Client: This site on the tyrosine-protein kinase CpsD from Streptococcus agalactiae mixes exposed backbone, greasy side chains and charged helical surfaces. A binder has to cover the nonpolar parts while compensating the polar groups it takes out of water.

The target is: MTRLEIVDSKLRQAKKTEEYFNAIRTNIQFSGKENKILAITSVREGEGKSTTSTSLALSLAQAGFKTLLIDADTRNSVMSGTFKATGTIKGLTNYLSGNADLGDIICETNVPRLMVVPSGKVPPNPTALLQNAYFNKMIEAIKNIFDYIIIDTPPIGLVVDAAIIANACDGFILVTQAGRIKRNYVEKAKEQMEQSGSKFLGIILNKVSESVATYGDYGDYGNYGKRDRKRK

The starting minibinder, 86 residues long, is: GRKFPEVVDEFNVKFLFIIMDTLEKRGQKEGSVVLTIAEKDGKVYVFLNATNINPKILEEIRQLLKDYLKEQGFTNVEFRVSLYHN

Predicted starting complex, target first:
């Protein structure tokens, strides 16, 4: 089984926020014990989505729950910068395309009770891969193995992928940066996720002014500089 | 009284805007706030979990949300507020 090392800076961040994320866990449990498979999404890039997903998963694992963190942002994985790999990485897109077995993509970490599915190679057809039966089959296979499954999705405000993923989840959490995100965009994001049939569990309003996205092995979508070029 | 699921869907967005406006108005630059809303046995629960937020601002948010719910005819509401620093 491939091993992914969570870098020390992320582990230190998780310790600082442990009680905060324990409270979030308790609230999720209060809303219903069935809320175990959670989609995390955002309106745009840079709103703290991947950091939140990682911190929540770490907090759950450290609280004694068997936790799986799935990097489903197959277009532009920010989470890839959280890990150091010790070998060839197969991930979610390899499984969804039929090029890997489920056991090949679930990776151990240096945190007890925490396993990770990395995003894999950027596919030519990201949305279509998520719509195939392999995704739902994966969820059915793993839901009884883990106490919590946290799925870091692409931003719902940019692509539909998060809504497709959320249809297989018990609920979703929306992450946004307070202050500058337009209210109507947050409202639309919530509506799009709910139209998928997913239960709204809550919203995290971050005041982090900027996120530095790390586009490691998944960096092809990091050069979607079409947004940056438009700003030029 | 009123049907909770319909109210929760509408008020989640309104609650978000109340929180965002208050943080901006009071110049809060750091921290995070988590809003979750649940219904259990006909009672509405509003959870506010915050890190690195001025406690007076968080209490103002709680009061504004409570006042909004009361204005909409909901008084069977419990607020659970927690504040963390790191």
């Amino acid at each position: 089984m491939t091993r992914l090392e969570i870098v020390d800076s992320k582990l230190r961040q998780a310790k600082k926020t442990e009680e905060y994320f324990n409270a979030i866990r308790t609230n999720i449990q209060f809303s219903g014990k069935e809320n175990k498979i959670l989609a995390i999404t955002s309106v745009r890039e840079g709103e703290g989505k991947s950091t939140t997903s990682t911190s929540l998963a770490l907090s759950l694992a450290q609280a004694g729950f068997k936790t799986l963190l799935i990097d489903a942002d197959t277009r532009n994985s920010v989470m890839s910068g959280t890990f150091k790999a010790t070998g060839t990485i197969k991930g979610l897109t390899n499984y969804l395309s039929g090029n890997a077995d489920l056991g090949d993509i679930i990776c151990e970490t240096n945190v007890p009770r925490l396993m990770v599915v990395p995003s894999g190679k950027v596919p030519p057809n990201p949305t279509a891969l998520l719509q195939n039966a392999y995704f739902n089959k994966m969820i059915e296979a793993i839901k009884n193995i883990f106490d919590y499954i946290i799925i870091d999705t692409p931003p719902i405000g940019l692509v539909v992928d998060a809504a497709i993923i959320a249809n297989a989840c018990d609920g979703f959490i929306l992450v946004t940066q307070a202050g500058r995100i337009k209210r109507n965009y947050v409202e639309k994001a919530k509506e799009q996720m709910e139209q998928s049939g997913s239960k709204f569990l809550g919203i995290i309003l971050n005041k982090v002014s900027e996120s530095v996205a790390t586009y490691g092995d998944y960096g092809d979508y990091g050069n979607y500089g079409k947004r940056d070029r438009k700003r030029k | 009284g009123r049907k909770f699921p319909e109210v929760v869907d509408e008020f989640n967005v309104k609650f978000l805007f109340i929180i965002m406006d208050t943080l901006e108005k009071r110049g809060q630059k750091e921290g995070s706030v988590v809003l979750t809303i649940a219904e259990k046995d006909g009672k509405v629960y509003v959870f506010l979990n915050a890190t690195n937020i001025n406690p007076k601002i968080l209490e103002e948010i709680r009061q504004l949300l409570k006042d909004y719910l009361k204005e909409q005819g909901f008084t069977n509401v419990e607020f659970r507020v927690s504040l963390y620093h790191n």

Consultant: Every structure and binding outcome we discuss is a computational prediction, with nothing measured. In the starting model, the binder's first strand pairs with the target backbone at Ile203 and Leu205. Its first helix lies against target Val186 and Lys190, and its sheet covers target Tyr20, Asn27 and Phe30. Each mutant is compared with its parent, the best design so far.

Client: Would Leu23Val with Gly31Glu be likely to compromise the binder's hold on the target?

Consultant: Yes, the predicted hold is far weaker. In the parent, helix residue Leu23 has no steady target contact, while loop residue Gly31 makes a backbone hydrogen bond with target Lys207. The mutant cannot be placed reliably on the target. The loop may need glycine's flexibility, but this pair cannot tell us which substitution does the damage.

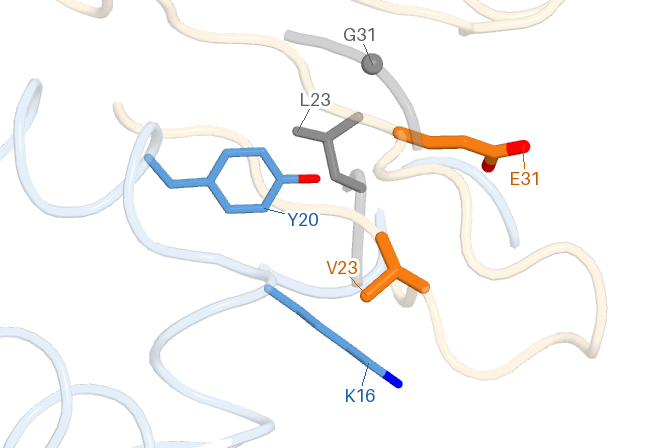
Gly31Glu and Leu23Val near target Lys16 and Tyr20, with the old binder laid onto the new pose, old side chains gray, new ones orange and target residues blue. Here and below, any dashes link polar atoms that lie close in one sampled model; only those that persist from model to model count as bonds in the text.

Client: Does Leu35His strengthen binding?

Consultant: Yes, predicted binding is much stronger, and this mutant becomes the parent. On the first strand, histidine keeps leucine's backbone hydrogen bond and packing with target Ile203, so the local contacts do not explain the gain. Elsewhere, binder Asn12 gains a hydrogen bond to the backbone of target Phe200, and binder Asp9 settles against target Glu194 and Phe200. The helix may be seated better.

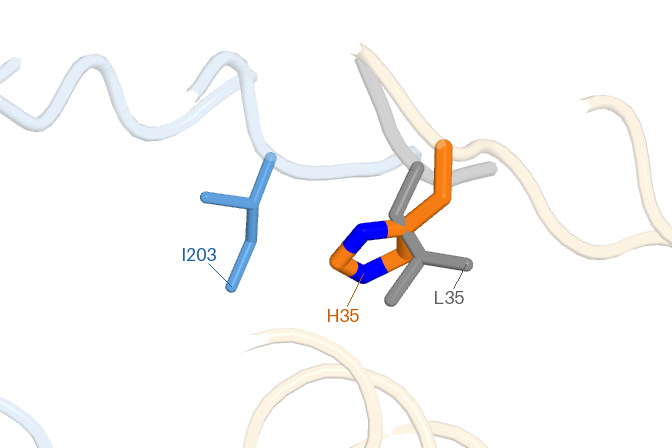
Leu35His beside target Ile203.

Client: Tighter or looser binding after Tyr84Phe?

Consultant: Neither, really, in the prediction, so the parent stays. Either ring on the binder's third strand rests against target Glu19, Tyr20 and Ala23. The substitution removes only the hydroxyl, which appears to contribute little here.

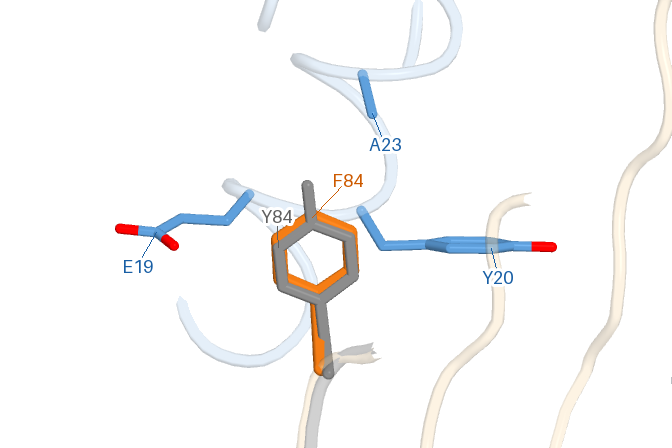
Tyr84Phe with target Glu19, Tyr20 and Ala23.

Client: Would Asp9Lys with Phe47Ser be a gain or a loss for binding?

Consultant: A large predicted loss. In the helix, lysine replaces an acid close to target Glu194 and hydrogen-bonds to that residue's backbone. On the second strand, serine hydrogen-bonds to target Asn27 but gives up the ring's contact with target Phe30, and binder Asn49 loses its own bond to Asn27. I suspect the lost aromatic packing, although neither substitution is isolated.

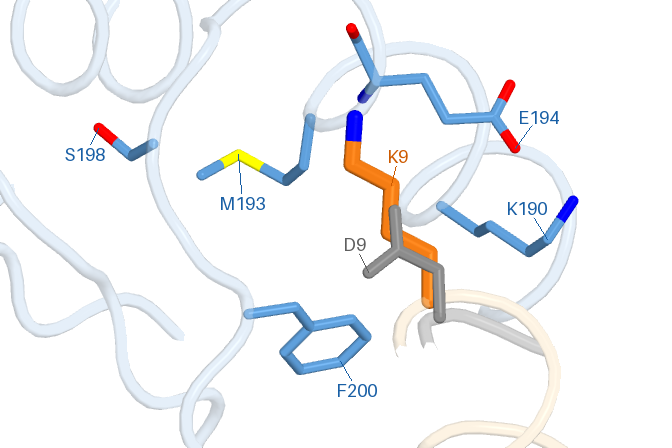
Asp9Lys with target Lys190, Met193, Glu194, Ser198 and Phe200.

Client: Is Val13Phe likely to compromise the hold?

Consultant: Yes, severely, according to the model. Valine on the binder's helix sits against target Val186 and Lys190. Phenylalanine keeps those neighbours and reaches target Met193 and Phe200, but binder Asp9 loses contact with target Lys190 and Glu194. The ring may be bulky enough to displace the helix, so touching more residues need not mean a better fit.

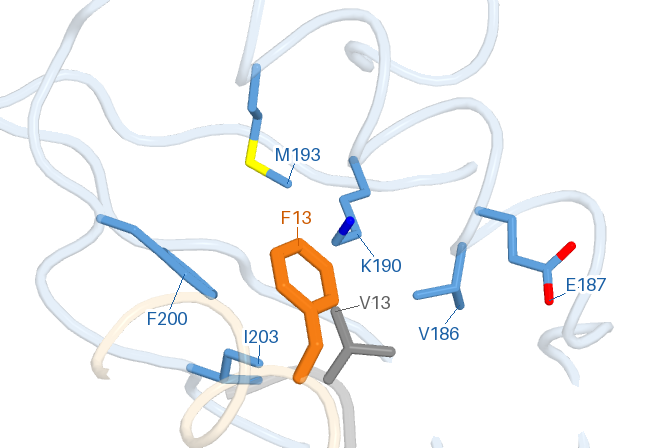
Val13Phe among target Val186, Glu187, Lys190, Met193, Phe200 and Ile203.

Client: Does Leu23Val alone strengthen binding?

Consultant: No, computed binding gets much weaker. Leucine only grazes target Leu205, whereas valine contacts target Val208, and farther along the helix binder Asp9 again loses target Lys190 and Glu194. Valine is shorter, branches near the backbone and suits helices less well, so leucine may support the binder's own shape. This substitution could also account for the loss seen when it accompanies Gly31Glu.

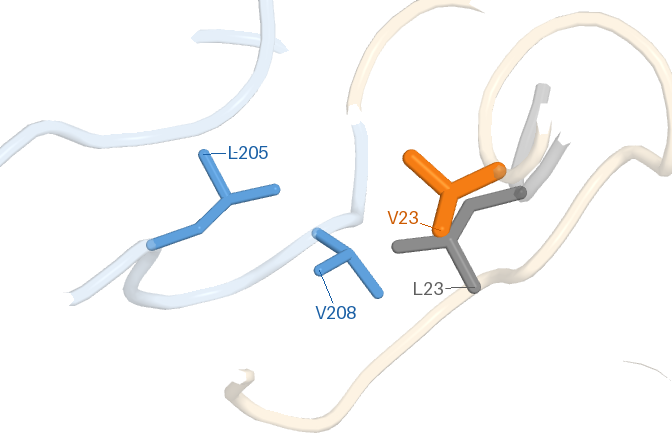
Leu23Val near target Leu205 and Val208.

Client: Tighter or looser after Phe47Gln?

Consultant: Far looser, the prediction says. The parent's ring lies against target Asn27 and Phe30, and with glutamine no dependable bound arrangement emerges. Because this substitution stands alone, it points directly to binder Phe47. A flexible polar amide is probably a poor replacement for a flat nonpolar surface next to the target's ring.

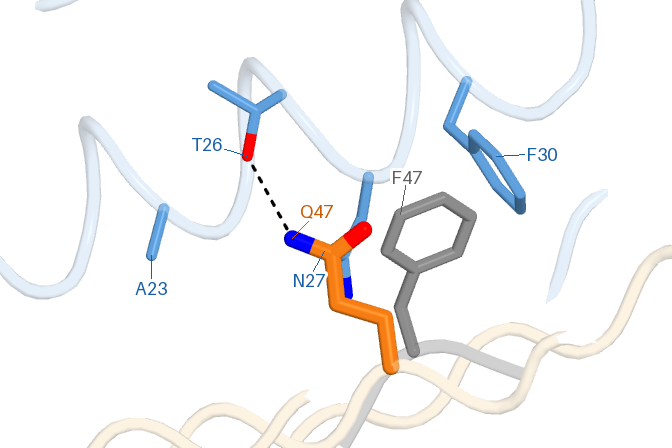
Phe47Gln with target Ala23, Thr26, Asn27 and Phe30.

Client: Would Leu16Trp be a gain or a loss?

Consultant: A large loss in modelled binding. Leucine reaches from the helix into a hydrophobic patch of target Ile181, Val186, Ile203 and Leu205. Tryptophan keeps Val186 and Ile203 but trades the others for target Arg183, while binder Asp9 loses its packing. The broad, rigid indole probably cannot fit where leucine does.

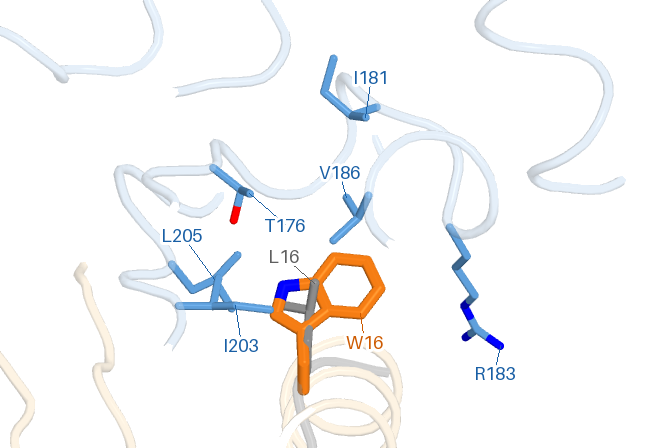
Leu16Trp among target Thr176, Ile181, Arg183, Val186, Ile203 and Leu205.

Client: Would Ser32Leu with Phe47Tyr likely compromise the hold?

Consultant: Yes, the expected hold is far weaker. In the parent, Ser32 on the first strand hydrogen-bonds to target Asn206, and Phe47 meets target Asn27 and Phe30. Leucine cannot make a side-chain hydrogen bond, and tyrosine adds a hydroxyl that needs room and a partner. Either could matter, but the mutant's placement is too uncertain to show new contacts.

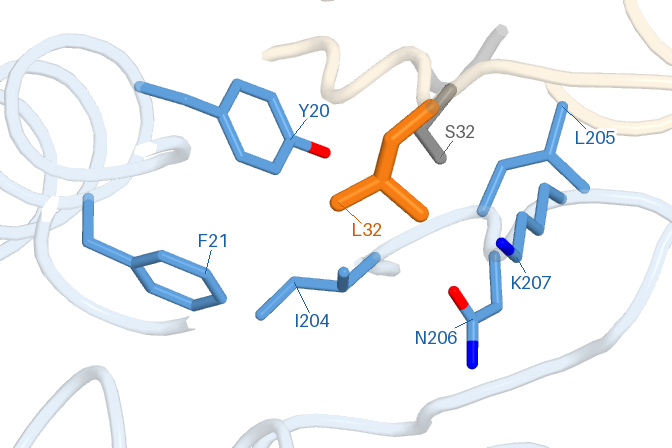
Ser32Leu with target Tyr20, Phe21, Ile204, Leu205, Asn206 and Lys207.

Client: Does Gln28Met strengthen binding?

Consultant: No, predicted binding stays about the same. Glutamine in this binder loop has no consistent partner on the target, and methionine merely brushes target Val208. So light a touch probably buries too little surface to help.

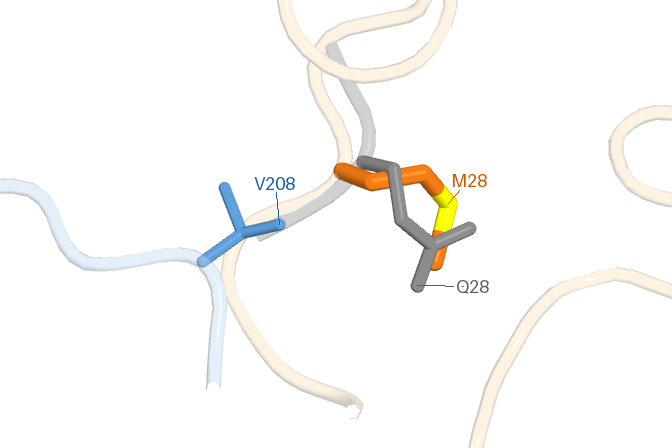
Gln28Met near target Val208.

Client: Is binding tighter or looser with Val34Leu?

Consultant: Neither, as modelled. Valine on the first strand contacts target Tyr20, Ile24 and Ile204. Leucine keeps the isoleucines and exchanges packing on Tyr20 for a hydrogen bond from its backbone. Nearby, binder Thr36 and Ala38 lose contacts, so the added bulk seems to bring no net benefit.

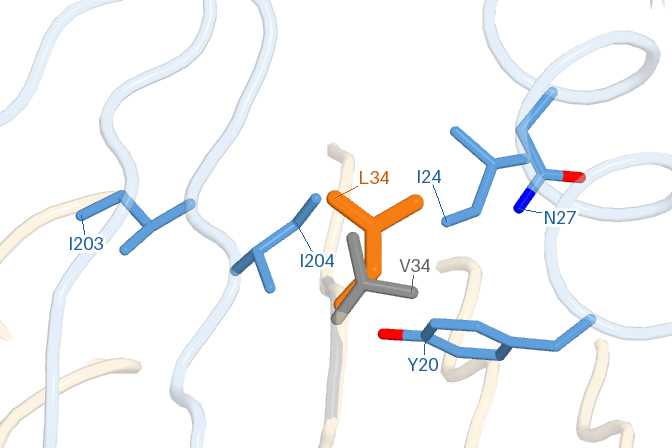
Val34Leu with target Tyr20, Ile24, Asn27, Ile203 and Ile204.

Client: Would Gln28Phe be a gain or a loss?

Consultant: A predicted loss. Neither side chain holds a steady target contact from this loop. Elsewhere the helix gains some contacts, while binder Met20 loses target Ile181, and these shifts offer no clear explanation. The parent still carries only Leu35His.

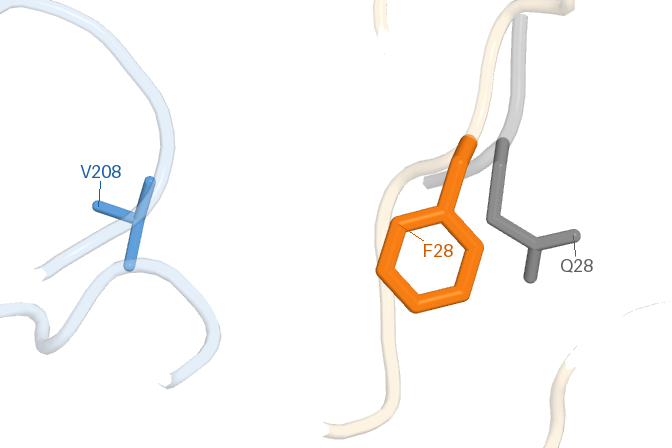
Gln28Phe near target Val208.

Client: Would Lys29Ile with Val34Ala likely compromise the hold?

Consultant: Unlikely; the hold is predicted to tighten slightly, and both substitutions pass into the new parent. In the loop, isoleucine just reaches target Val208, where lysine has no steady contact. Alanine retains valine's contacts with target Tyr20, Ile24 and Ile204, and binder Asn49 now meets Ile24 too. A smaller side chain may let the sheet settle closer, but neither substitution can take the credit alone.

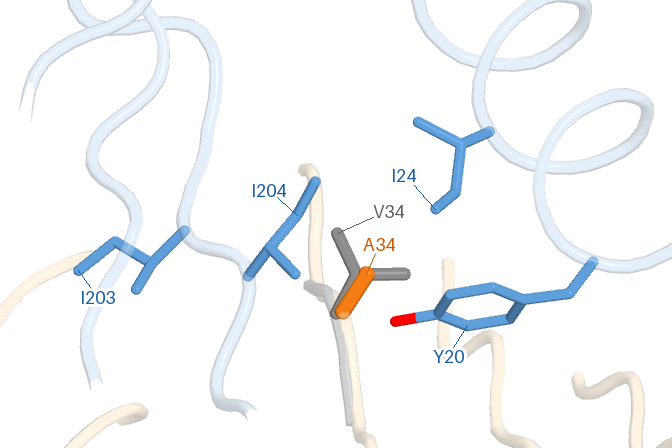
Val34Ala with target Tyr20, Ile24, Ile203 and Ile204.

Client: Does Asn86Ile strengthen binding?

Consultant: No, computed binding hardly changes. Asparagine at the binder's C-terminus touches target Lys16 and hydrogen-bonds to its backbone. Isoleucine gives up that bond but lies against target Lys16 and Thr17, which may be an even trade.

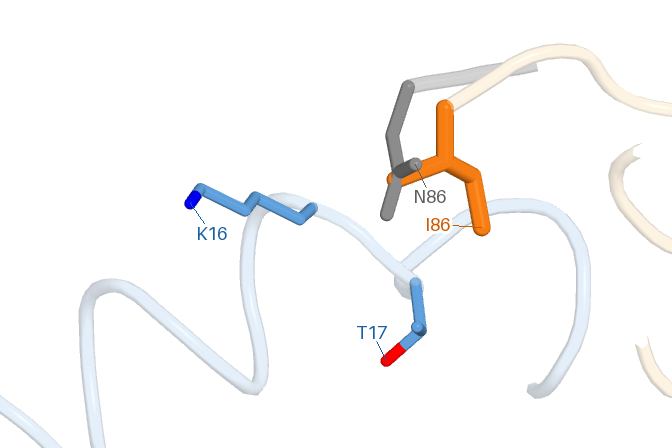
Asn86Ile beside target Lys16 and Thr17.

Client: Tighter or looser after Phe17Gln?

Consultant: Neither, really, by prediction. The ring on the binder's helix rests against target Arg183 and Val186. Glutamine loses Val186 but stays against Arg183 and hydrogen-bonds to it. Arginine offers both a carbon chain and a polar tip, which may be why either partner serves.

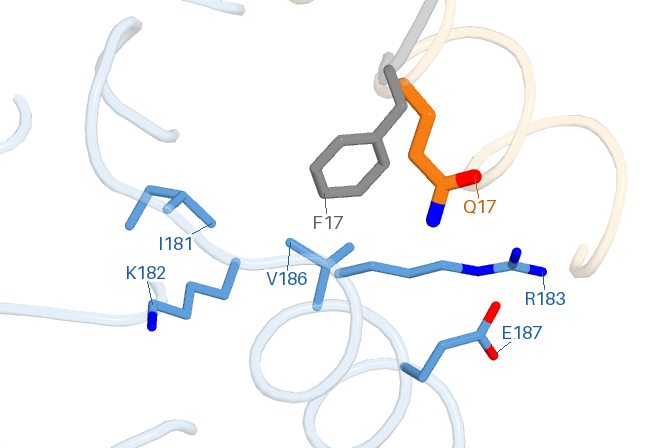
Phe17Gln with target Ile181, Lys182, Arg183, Val186 and Glu187.

Client: Would Asn86Gly be a gain or a loss?

Consultant: Neither one, in the model. Glycine loses the hydrogen bond to target Lys16 and keeps only a faint contact with it. Taken with the isoleucine mutant, this suggests that the binder's terminal side chain matters little. The parent keeps asparagine.

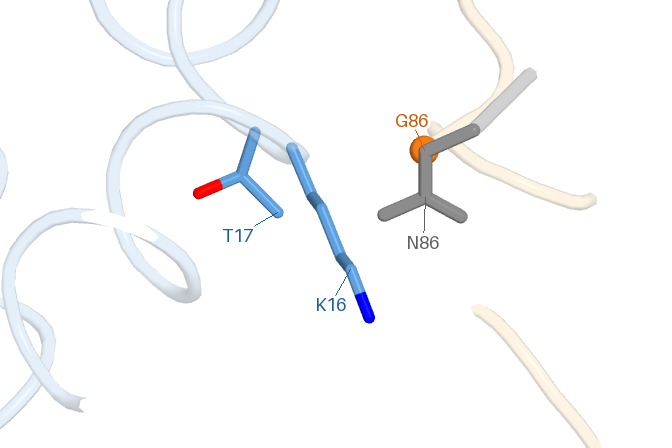
Asn86Gly beside target Lys16 and Thr17.

Client: Is Asp9Gly likely to compromise the hold?

Consultant: Unlikely; the modelled hold tightens slightly, and this becomes the parent. Aspartate on the helix contacts target Lys190, Glu194 and Phe200, putting its negative charge near that of Glu194. Glycine scarcely touches them, so relief of repulsion may outweigh the lost packing. Binder Ile37 also gains a backbone hydrogen bond with target Leu201. Asp9Lys removes the acid too, but Phe47Ser could mask any benefit in that mutant.

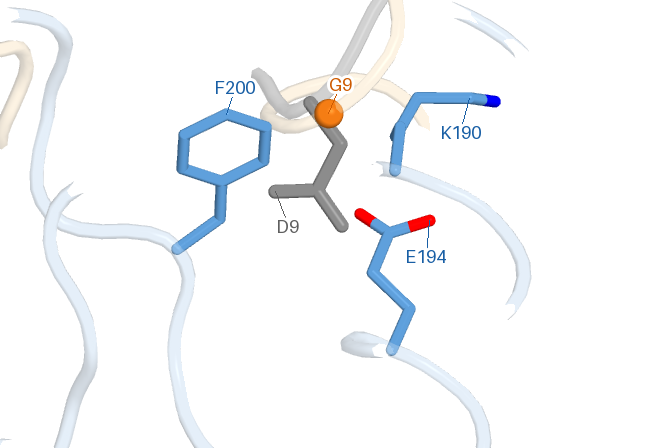
Asp9Gly with target Lys190, Glu194 and Phe200.

Client: Does Val13Leu strengthen binding?

Consultant: No, expected binding stays about the same, and valine remains. Leucine keeps the contacts with target Val186, Glu187 and Lys190 and adds target Phe200, but the bond between binder Ile37 and target Leu201 disappears. This helix position seems to tolerate modest growth, though phenylalanine in the earlier parent appears too large.

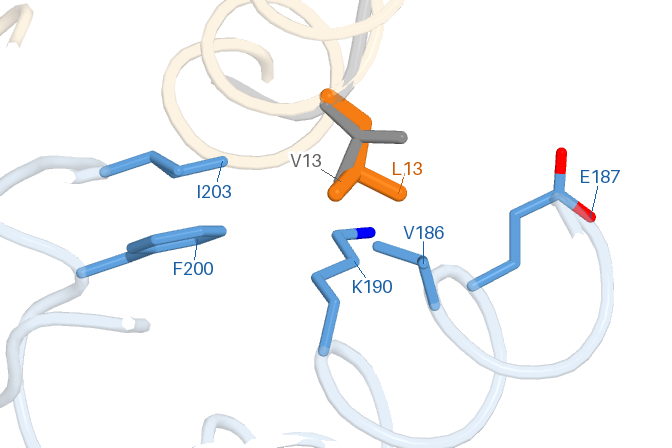
Val13Leu among target Val186, Glu187, Lys190, Phe200 and Ile203.

Client: Which design comes out best overall?

Consultant: The one carrying Asp9Gly, Lys29Ile, Val34Ala and Leu35His. It is predicted to bind far better than the start, with a confidently modelled interface, and Leu35His supplies the largest step.

Its sequence is: GRKFPEVVGEFNVKFLFIIMDTLEKRGQIEGSVAHTIAEKDGKVYVFLNATNINPKILEEIRQLLKDYLKEQGFTNVEFRVSLYHN

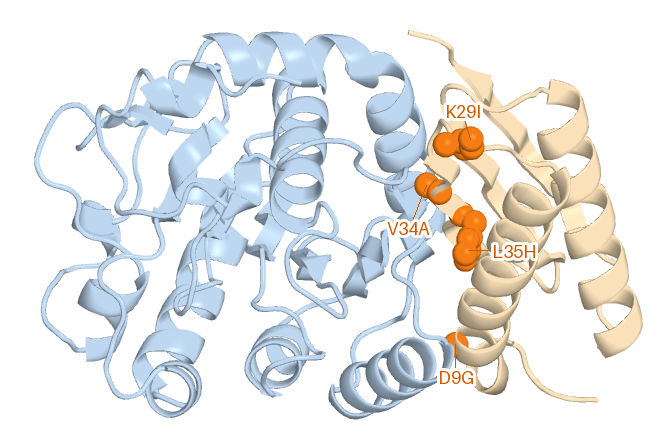
The whole final complex, with the target pale blue, the binder pale orange and the side chains that differ from the start as orange spheres.

Client: So what does this target want from a binder?

Consultant: The predictions favor a paired strand with closely fitted packing on either side. The backbones of binder Val33, His35 and Ile37 bond to target Leu205, Ile203 and Leu201, and histidine is preferred to leucine at binder position 35. On the sheet, the models favor keeping binder Phe47 against target Asn27 and Phe30. Alanine is enough at binder position 34, and either tyrosine or phenylalanine serves at 84.

On the binder's helix, they favor moderate aliphatic side chains: valine or leucine at 13, leucine at 16 for the target's hydrophobic patch, and leucine at 23 despite its sparse contacts. Glycine is slightly preferred to aspartate at 9, near target Glu194, while binder positions 17 and 86 accept quite different chemistry. The predictions argue against large aromatics at binder positions 13 and 16, valine at 23, phenylalanine at 28, and a polar replacement for the ring at 47.